Student: The target is a SnoaL-like domain-containing protein: MVYHTIVKSIAVKNFEAVNTHDYESILKGCAPNIRHRFGGNHALGGTRNDKEALNKWFHRLGRLYPNLKLTVRDVWVKGWPHDTRVFIRWTAADKFADGTPYDNHGVHVIRLCWGKAVEIDANEDSQVVDKWLRAKMAEGVTEAGEPAIES

The starting design is an 86-residue minibinder: QFVLSDDQLKNWKELKDQMLDVLLELKKKLDDDDDDDSGLGGMSDDELEKEFEKIFDKAYKQIQSNGDDPDDFFEEFDQDLEALLQ

Computed backbone of the complex, before any changes:
Amino acid sequence: MVYHTIVKSIAVKNFEAVNTHDYESILKGCAPNIRHRFGGNHALGGTRNDKEALNKWFHRLGRLYPNLKLTVRDVWVKGWPHDTRVFIRWTAADKFADGTPYDNHGVHVIRLCWGKAVEIDANEDSQVVDKWLRAKMAEGVTEAGEPAIES
Amino acid sequence: QFVLSDDQLKNWKELKDQMLDVLLELKKKLDDDDDDDSGLGGMSDDELEKEFEKIFDKAYKQIQSNGDDPDDFFEEFDQDLEALLQ
Repeated sequence: MVYHTIVKSIAVKNFEAVNTHDYESILKGCAPNIRHRFGGNHALGGTRNDKEALNKWFHRLGRLYPNLKLTVRDVWVKGWPHDTRVFIRWTAADKFADGTPYDNHGVHVIRLCWGKAVEIDANEDSQVVDKWLRAKMAEGVTEAGEPAIES
Repeated sequence: QFVLSDDQLKNWKELKDQMLDVLLELKKKLDDDDDDDSGLGGMSDDELEKEFEKIFDKAYKQIQSNGDDPDDFFEEFDQDLEALLQ
């Protein structure tokens, strides 16, 4: 299926854009009323319902995880241009201040309508994210303790 | 009948551009590989774009003109893309 191969390629490129802090490229692919959810009751959790809020969320992600490396492990695609589901299995790496490795994993479920993301459901090990954010607060990064960006 | 809104039509055109970019990247990889380049490798970028535009225009007309199941349109659309890559 050529369409699905193309969608997989675009999905991989969007994950690579996170690694280079190129959030503009990702947001260009989002509907204005994008619904974005990230797991956990913490500074990166909650739900955004527009591109402006999602942009703020990505920049917070970059500040809280300055060396974040996402790696796409699998991509599955269902549907056609008018209504497409994309399933992405990924792993994440970064480093704690003392050089100790950070590792996480998860699944994104993305809904595309006519090539635009209308829903992003990010499912990660939220205990691992919470542990990272607690370490960031202990290092004096007070943004790690702020309320989730919601809209 | 399945009718695109103005916003959906804009999104459809942007999707076309994104898909063409991916196809051109694939063609470049095939051209750089000295192995047999059946299909894409024997076609110029302009020829690929022209044939791709025909496939997209056909799907667009089907969407605008009838009440058939959108899945049937898009299955045919994908078959046309597969034939182009042969």

Where do they meet?

Tutor: The structures and binding outcomes here are all computed, not measured. The target offers an N-terminal stretch with Met1, Val2, Tyr3, Ile6 and Lys13, a loop with Trp80, Pro81 and His82, and Trp114 near Lys116. The binder covers these mainly with helices 1 and 3 and its N-terminal loop.

Student: Is the binder mutant Trp12Gln, Leu23Phe, Ile63Pro, Glu75Asp worse than the start?

Tutor: Yes, it is predicted to be worse. Phe23 adds target Val2 to its contact with Ile6, but Gln12 gives up target Pro81 and Trp114, Pro63 leaves Trp114, and Asp75 only grazes Trp80. Uncovering Trp114 may be the cost, and proline could also disturb helix 2.

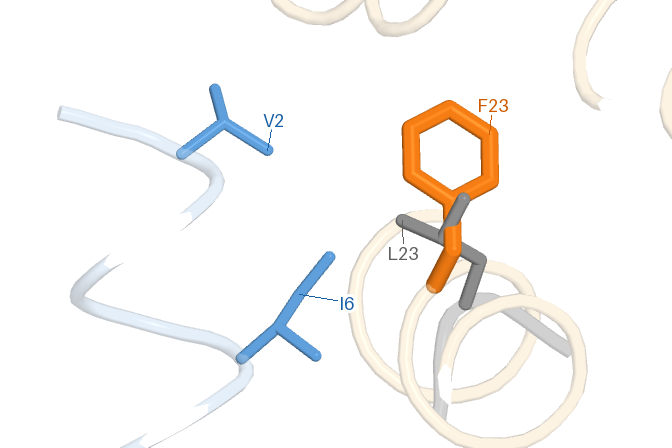
Leu23Phe by target Val2 and Ile6, with the old side chain gray, the new one orange and target residues blue. Only one of the repeated predictions is pictured each time, with dashes for its possible hydrogen bonds; the text follows the consensus of the predictions, so the two can differ.

Student: How do Met19Phe and Ile63Val alter the interaction?

Tutor: The modeled interaction is diminished. Phe19 in helix 1 still meets target Tyr3 and Ile6, and Val63 still meets Trp114, but binder Leu15 loses target Pro81. A rigid ring may fit less well than flexible methionine, though neither mutation is tested alone.

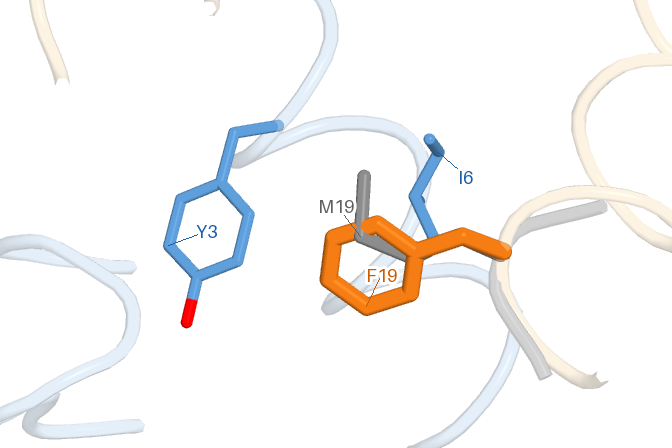
Met19Phe by target Tyr3 and Ile6.

Student: Does the Leu4Phe, Pro70Val mutant retain less affinity?

Tutor: No, its predicted affinity is about the same, so the start remains the best design so far. Phe4 in the loop keeps target Trp114, and Val70 in helix 3 keeps His82, although binder Ile63 slips off Trp114. Both positions seem to tolerate another nonpolar side chain.

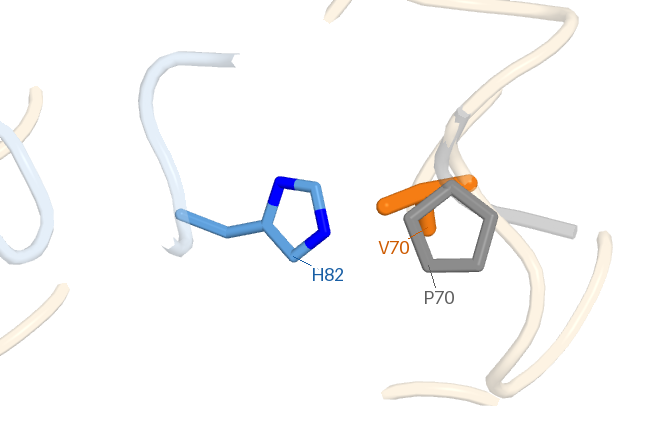
Pro70Val by target His82.

Student: Does Leu23Trp with Glu75Val gain or lose affinity?

Tutor: Neither; computed affinity is roughly conserved, and the pair is not kept. Trp23 no longer rests on target Ile6, while Val75 lies against Trp80 as the glutamate did. Neither the contact at 23 nor the charge at 75 looks essential.

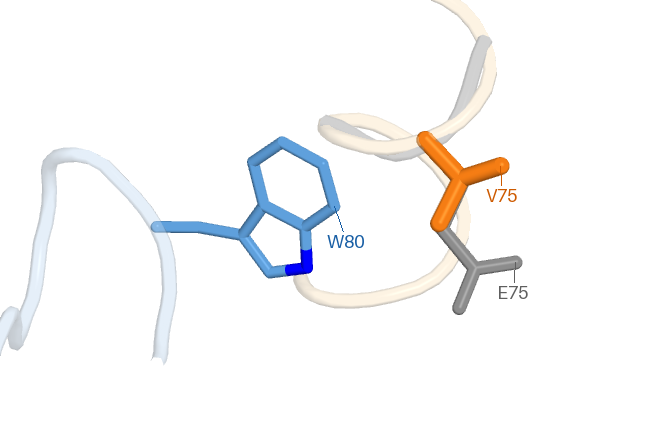
Glu75Val by target Trp80.

Student: Is Gln1Asn, Asn11Asp, Gln62Ala, Asp68Glu a gain or a loss?

Tutor: A large predicted loss, with no reliable placement of the binder. Of these positions, only Asn11 in helix 1 has a steady contact beforehand, against target Trp114 and Lys116. That does not make it the cause, since the others might affect the binder's own shape.

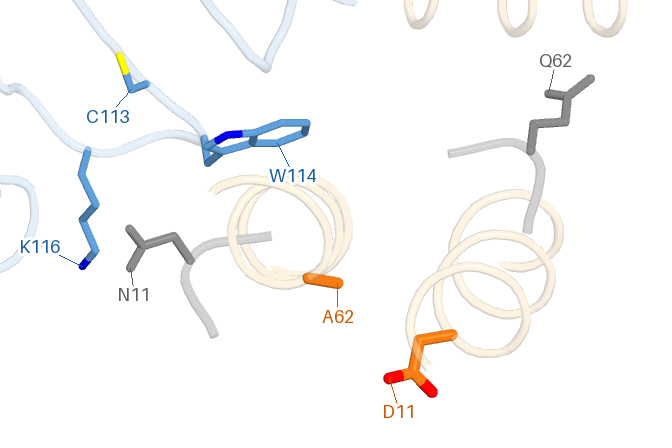
Asn11Asp and Gln62Ala laid onto the earlier design's pose, with target Cys113, Trp114 and Lys116.

Student: Is the Met19Leu, Asp78Val mutant worse than the best design so far?

Tutor: Yes, far worse in the prediction, and its pose is uncertain. Asp78 in helix 3 normally touches target Met1 and Trp80 and hydrogen-bonds to the backbone of Val2 and Tyr3. Backbone NH groups at the start of a helix welcome a carboxylate, and valine offers them no partner. Leu19 may also fit target Tyr3 and Ile6 differently.

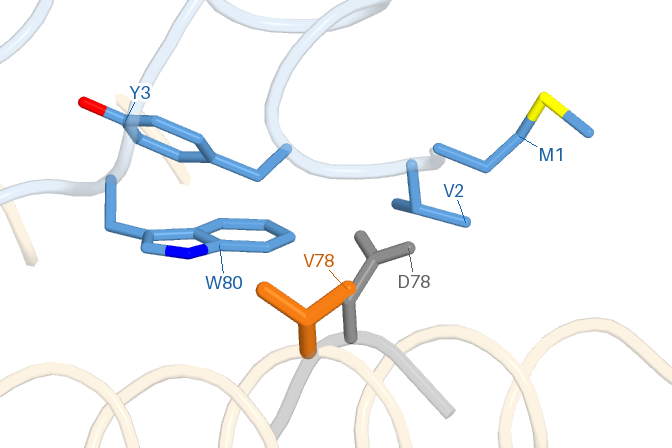
Asp78Val by target Met1, Val2, Tyr3 and Trp80.

Student: What do Leu4Met and Asn11Asp do to the interaction?

Tutor: They enhance it in the model, and this becomes the best design so far. Met4 stays on target Trp114, and Asp11 stays on Trp114 and Lys116. A negative charge near lysine could help, as could methionine's flexibility, but the unchanged contacts do not settle it. Asp11 alone evidently does not explain the earlier loss.

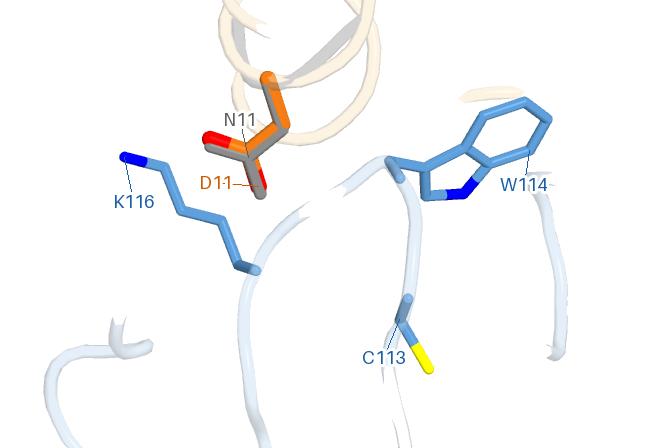
Asn11Asp by target Cys113, Trp114 and Lys116.

Student: Does adding Asp78Gly and Glu82Asn leave less affinity?

Tutor: No, predicted affinity stays about level, and they are not carried forward. Gly78 loses the backbone hydrogen bonds, but Asn82, one helical turn along, now bonds to the backbone of target Val2 and touches Met1. It plausibly takes over part of the aspartate's job.

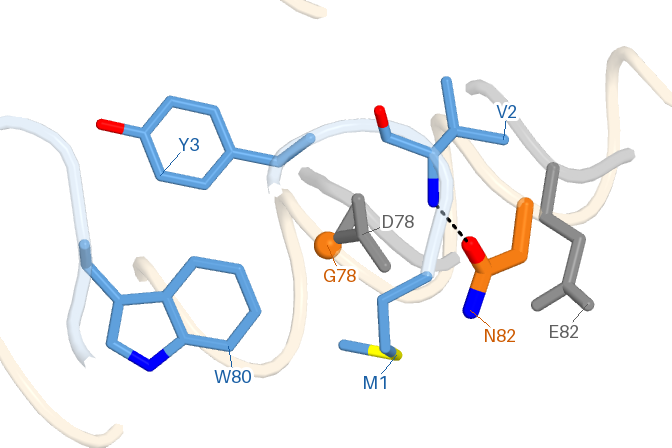
Asp78Gly and Glu82Asn by target Met1, Val2, Tyr3 and Trp80.

Student: Does the Gln8Arg, Glu14Asp, Asp71Asn, Leu81Arg mutant gain or lose affinity?

Tutor: It is expected to lose a great deal, and no dependable pose emerges. Gln8 normally lies on target Trp114, Glu14 forms a salt bridge with Lys116, Asp71 touches Trp80, and Leu81 covers Val2. A shorter acid might miss the lysine, and arginine is a poor partner for valine, but the causes cannot be separated.

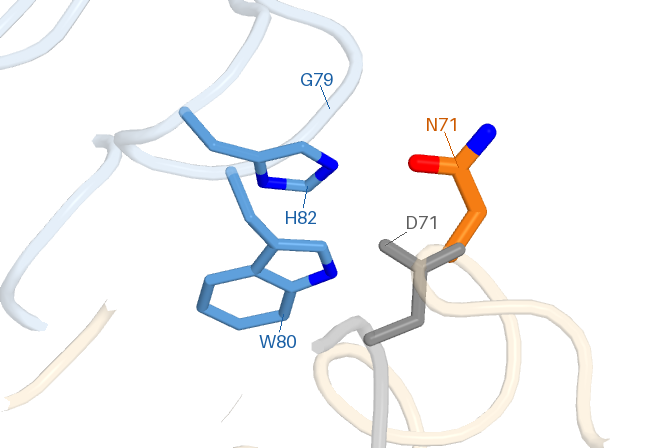
Asp71Asn by target Gly79, Trp80 and His82.

Student: Are Glu25Gly and Asp78Arg a gain or a loss?

Tutor: Seemingly a large loss, going by the prediction. Gly25 in helix 1 gives up the salt bridge to target Lys13. Arg78 still touches Met1 and Trp80 but makes no backbone hydrogen bonds, and binder Asp71 and Glu75 come off Trp80. Positive charge probably suits the start of the target's helix poorly.

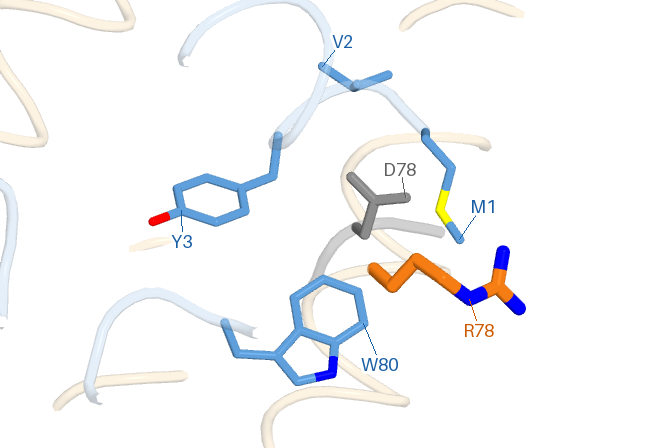
Asp78Arg by target Met1, Val2, Tyr3 and Trp80.

Student: Is the Phe2Met, Leu26Val, Asp71Ala, Leu85Gln mutant worse?

Tutor: Yes, it is predicted to bind less well. Met2 keeps target His82 and Trp114, and position 26 has no steady contact either way. Ala71 now only brushes target Trp80, and Gln85 hardly reaches Val2, so thinner coverage by helix 3 is a plausible reason.

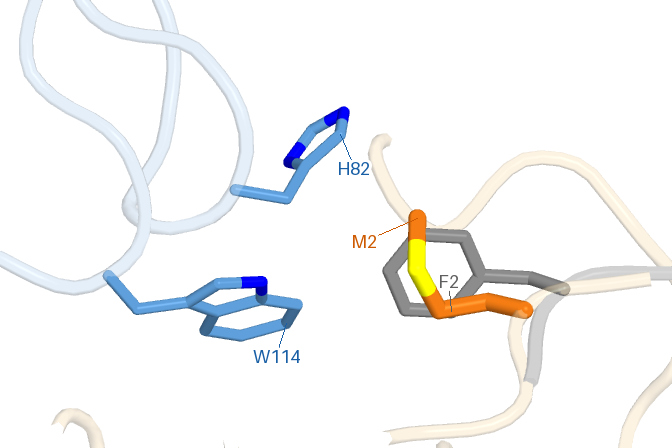
Phe2Met by target His82 and Trp114.

Student: How do Asp11Lys, Glu14Gln, Leu23Gln and Leu81Ala change the interaction?

Tutor: The modeled interaction is greatly diminished, and the binder has no convincing position. The acids beside target Lys116 give way to a positive and a neutral side chain, which could turn attraction into repulsion. The leucines that cover target Ile6 and Val2 are gone too.

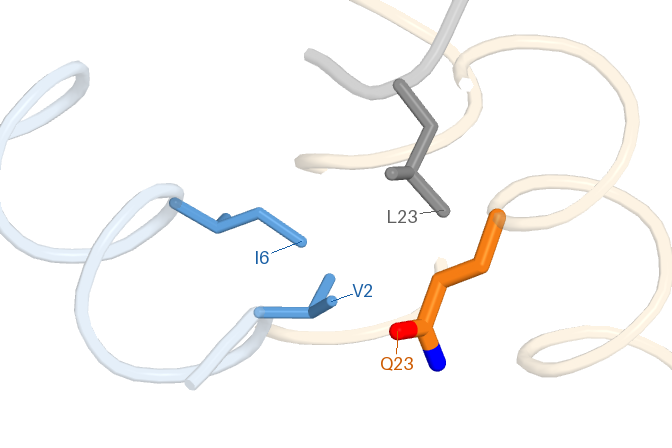
Leu23Gln laid onto the earlier design's pose, with target Val2 and Ile6.

Student: Does the Phe2Asp, Phe74Leu mutant retain less affinity?

Tutor: Yes, far less is predicted. Asp2 drops away from target His82 and Trp114. Leu74 in helix 3 still reaches Trp80, Pro81, His82 and Trp114, though with less surface than phenylalanine. This ring-rich patch probably needs generous nonpolar cover, but either mutation could dominate.

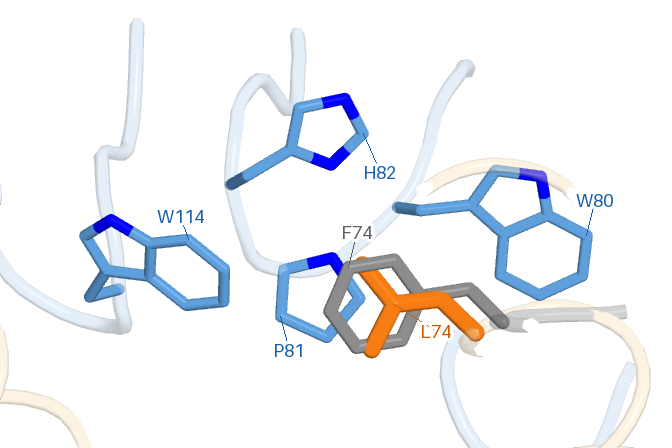
Phe74Leu by target Trp80, Pro81, His82 and Trp114.

Student: Does the Phe2Leu, Val3Arg, Glu75Gly, Asp78Glu mutant gain or lose affinity?

Tutor: It gains predicted affinity and becomes the best design so far. Leu2 keeps target His82 and Trp114, Arg3 makes no steady contact, and Gly75 scarcely meets Trp80. The longer Glu78 preserves the backbone hydrogen bonds and also packs against target Val2. Binder Asp71 now hydrogen-bonds to Trp80, and Leu81 reaches Tyr3. Helix 3 may sit better, though no single mutation can be credited.

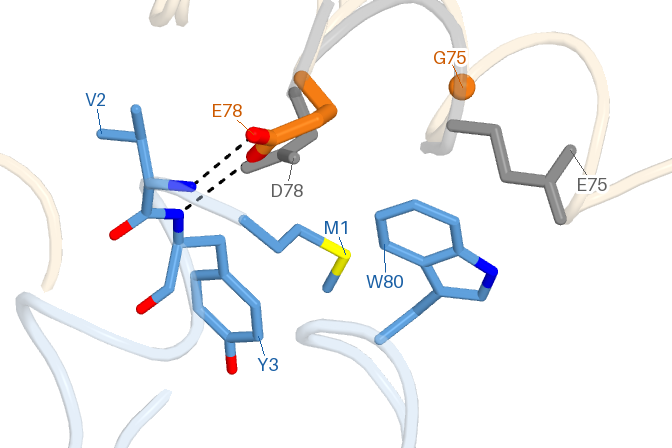
Asp78Glu and Glu75Gly by target Met1, Val2, Tyr3 and Trp80.

Student: Are Asp11Asn and Lys61Gln a gain or a loss?

Tutor: Seemingly a wash in the model, so Asp11 and Lys61 stay. Asn11 meets target Trp114 and Lys116 just as aspartate does, and position 61 has no steady contact before or after. This suggests the negative charge at 11 is not essential.

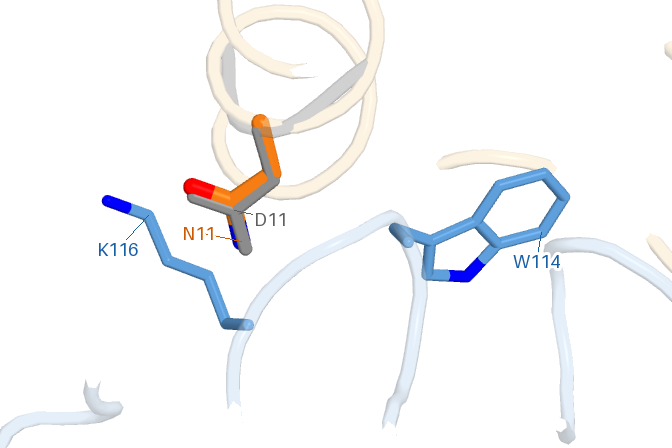
Asp11Asn by target Trp114 and Lys116.

Student: Is the Asp11Trp, Gln18Met, Val22Thr, Glu82Val mutant worse?

Tutor: Yes, its predicted binding is far worse. Trp11 leaves target Lys116 for Tyr3, Pro81, Trp114 and Gly115. Met18 meets Ile6, Thr22 moves from Ile6, Ser9 and Ile10 to Val2, and Val82 has no steady contact. Binder Glu14 loses its salt bridge, while Leu2 and Leu15 leave target Trp114. Helix 1 appears displaced, perhaps by the bulky tryptophan.

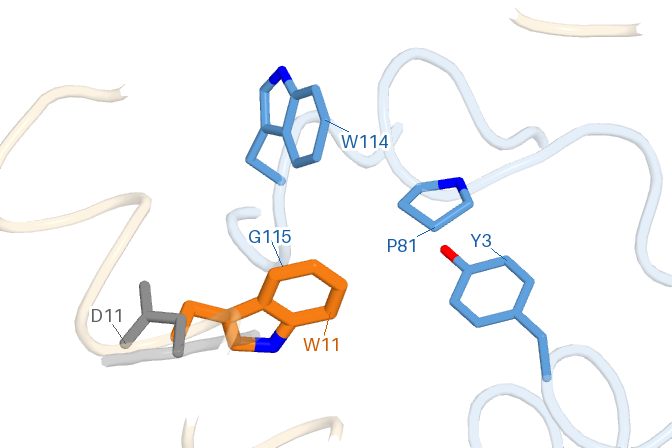
Asp11Trp, with the old binder laid onto the new pose, by target Tyr3, Pro81, Trp114 and Gly115.

Student: Which design is best overall?

Tutor: The one carrying Phe2Leu, Val3Arg, Leu4Met, Asn11Asp, Glu75Gly and Asp78Glu. It is predicted to bind far better than the start, with a confidently modeled interface: QLRMSDDQLKDWKELKDQMLDVLLELKKKLDDDDDDDSGLGGMSDDELEKEFEKIFDKAYKQIQSNGDDPDDFFGEFEQDLEALLQ

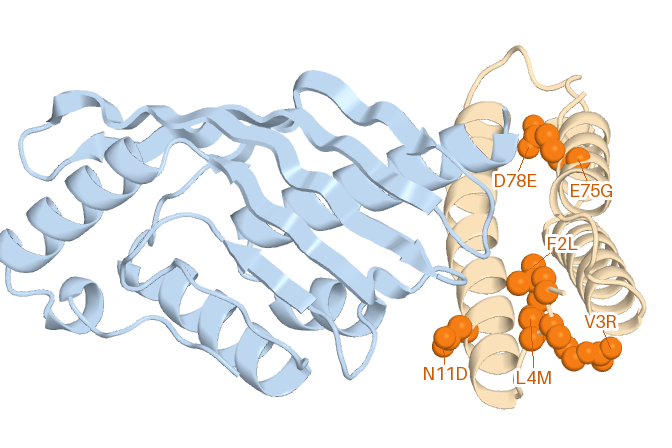
The whole final complex, with the target pale blue, the binder pale orange and side chains that differ from the start as orange spheres.

Student: What does this target want from a binder?

Tutor: The predictions favor nonpolar cover for target Trp114 and the Trp80 loop, supplied by binder Leu2, Met4, Trp12, Leu15, Ile63 and Phe74. They likewise favor binder Met19, Val22, Leu81 and Leu85 over target Val2, Tyr3 and Ile6.

Among polar contacts, they favor a hydrogen-bond acceptor for the backbone at the target's N-terminus, as Glu78 provides, and binder Asp71 beside target Trp80. Binder Glu14 and Glu25 pair with target Lys116 and Lys13, and position 11 suits a small polar residue, Asp or Asn. Positions 4, 70 and 75 seem more forgiving.

Since the mutations come in groups, the warnings are inferences. The predictions argue against charge at binder position 2, lysine or tryptophan at 11, shrinking Trp12 or Phe74, replacing Leu81, and valine or arginine at 78, which leave the target's backbone without its partner.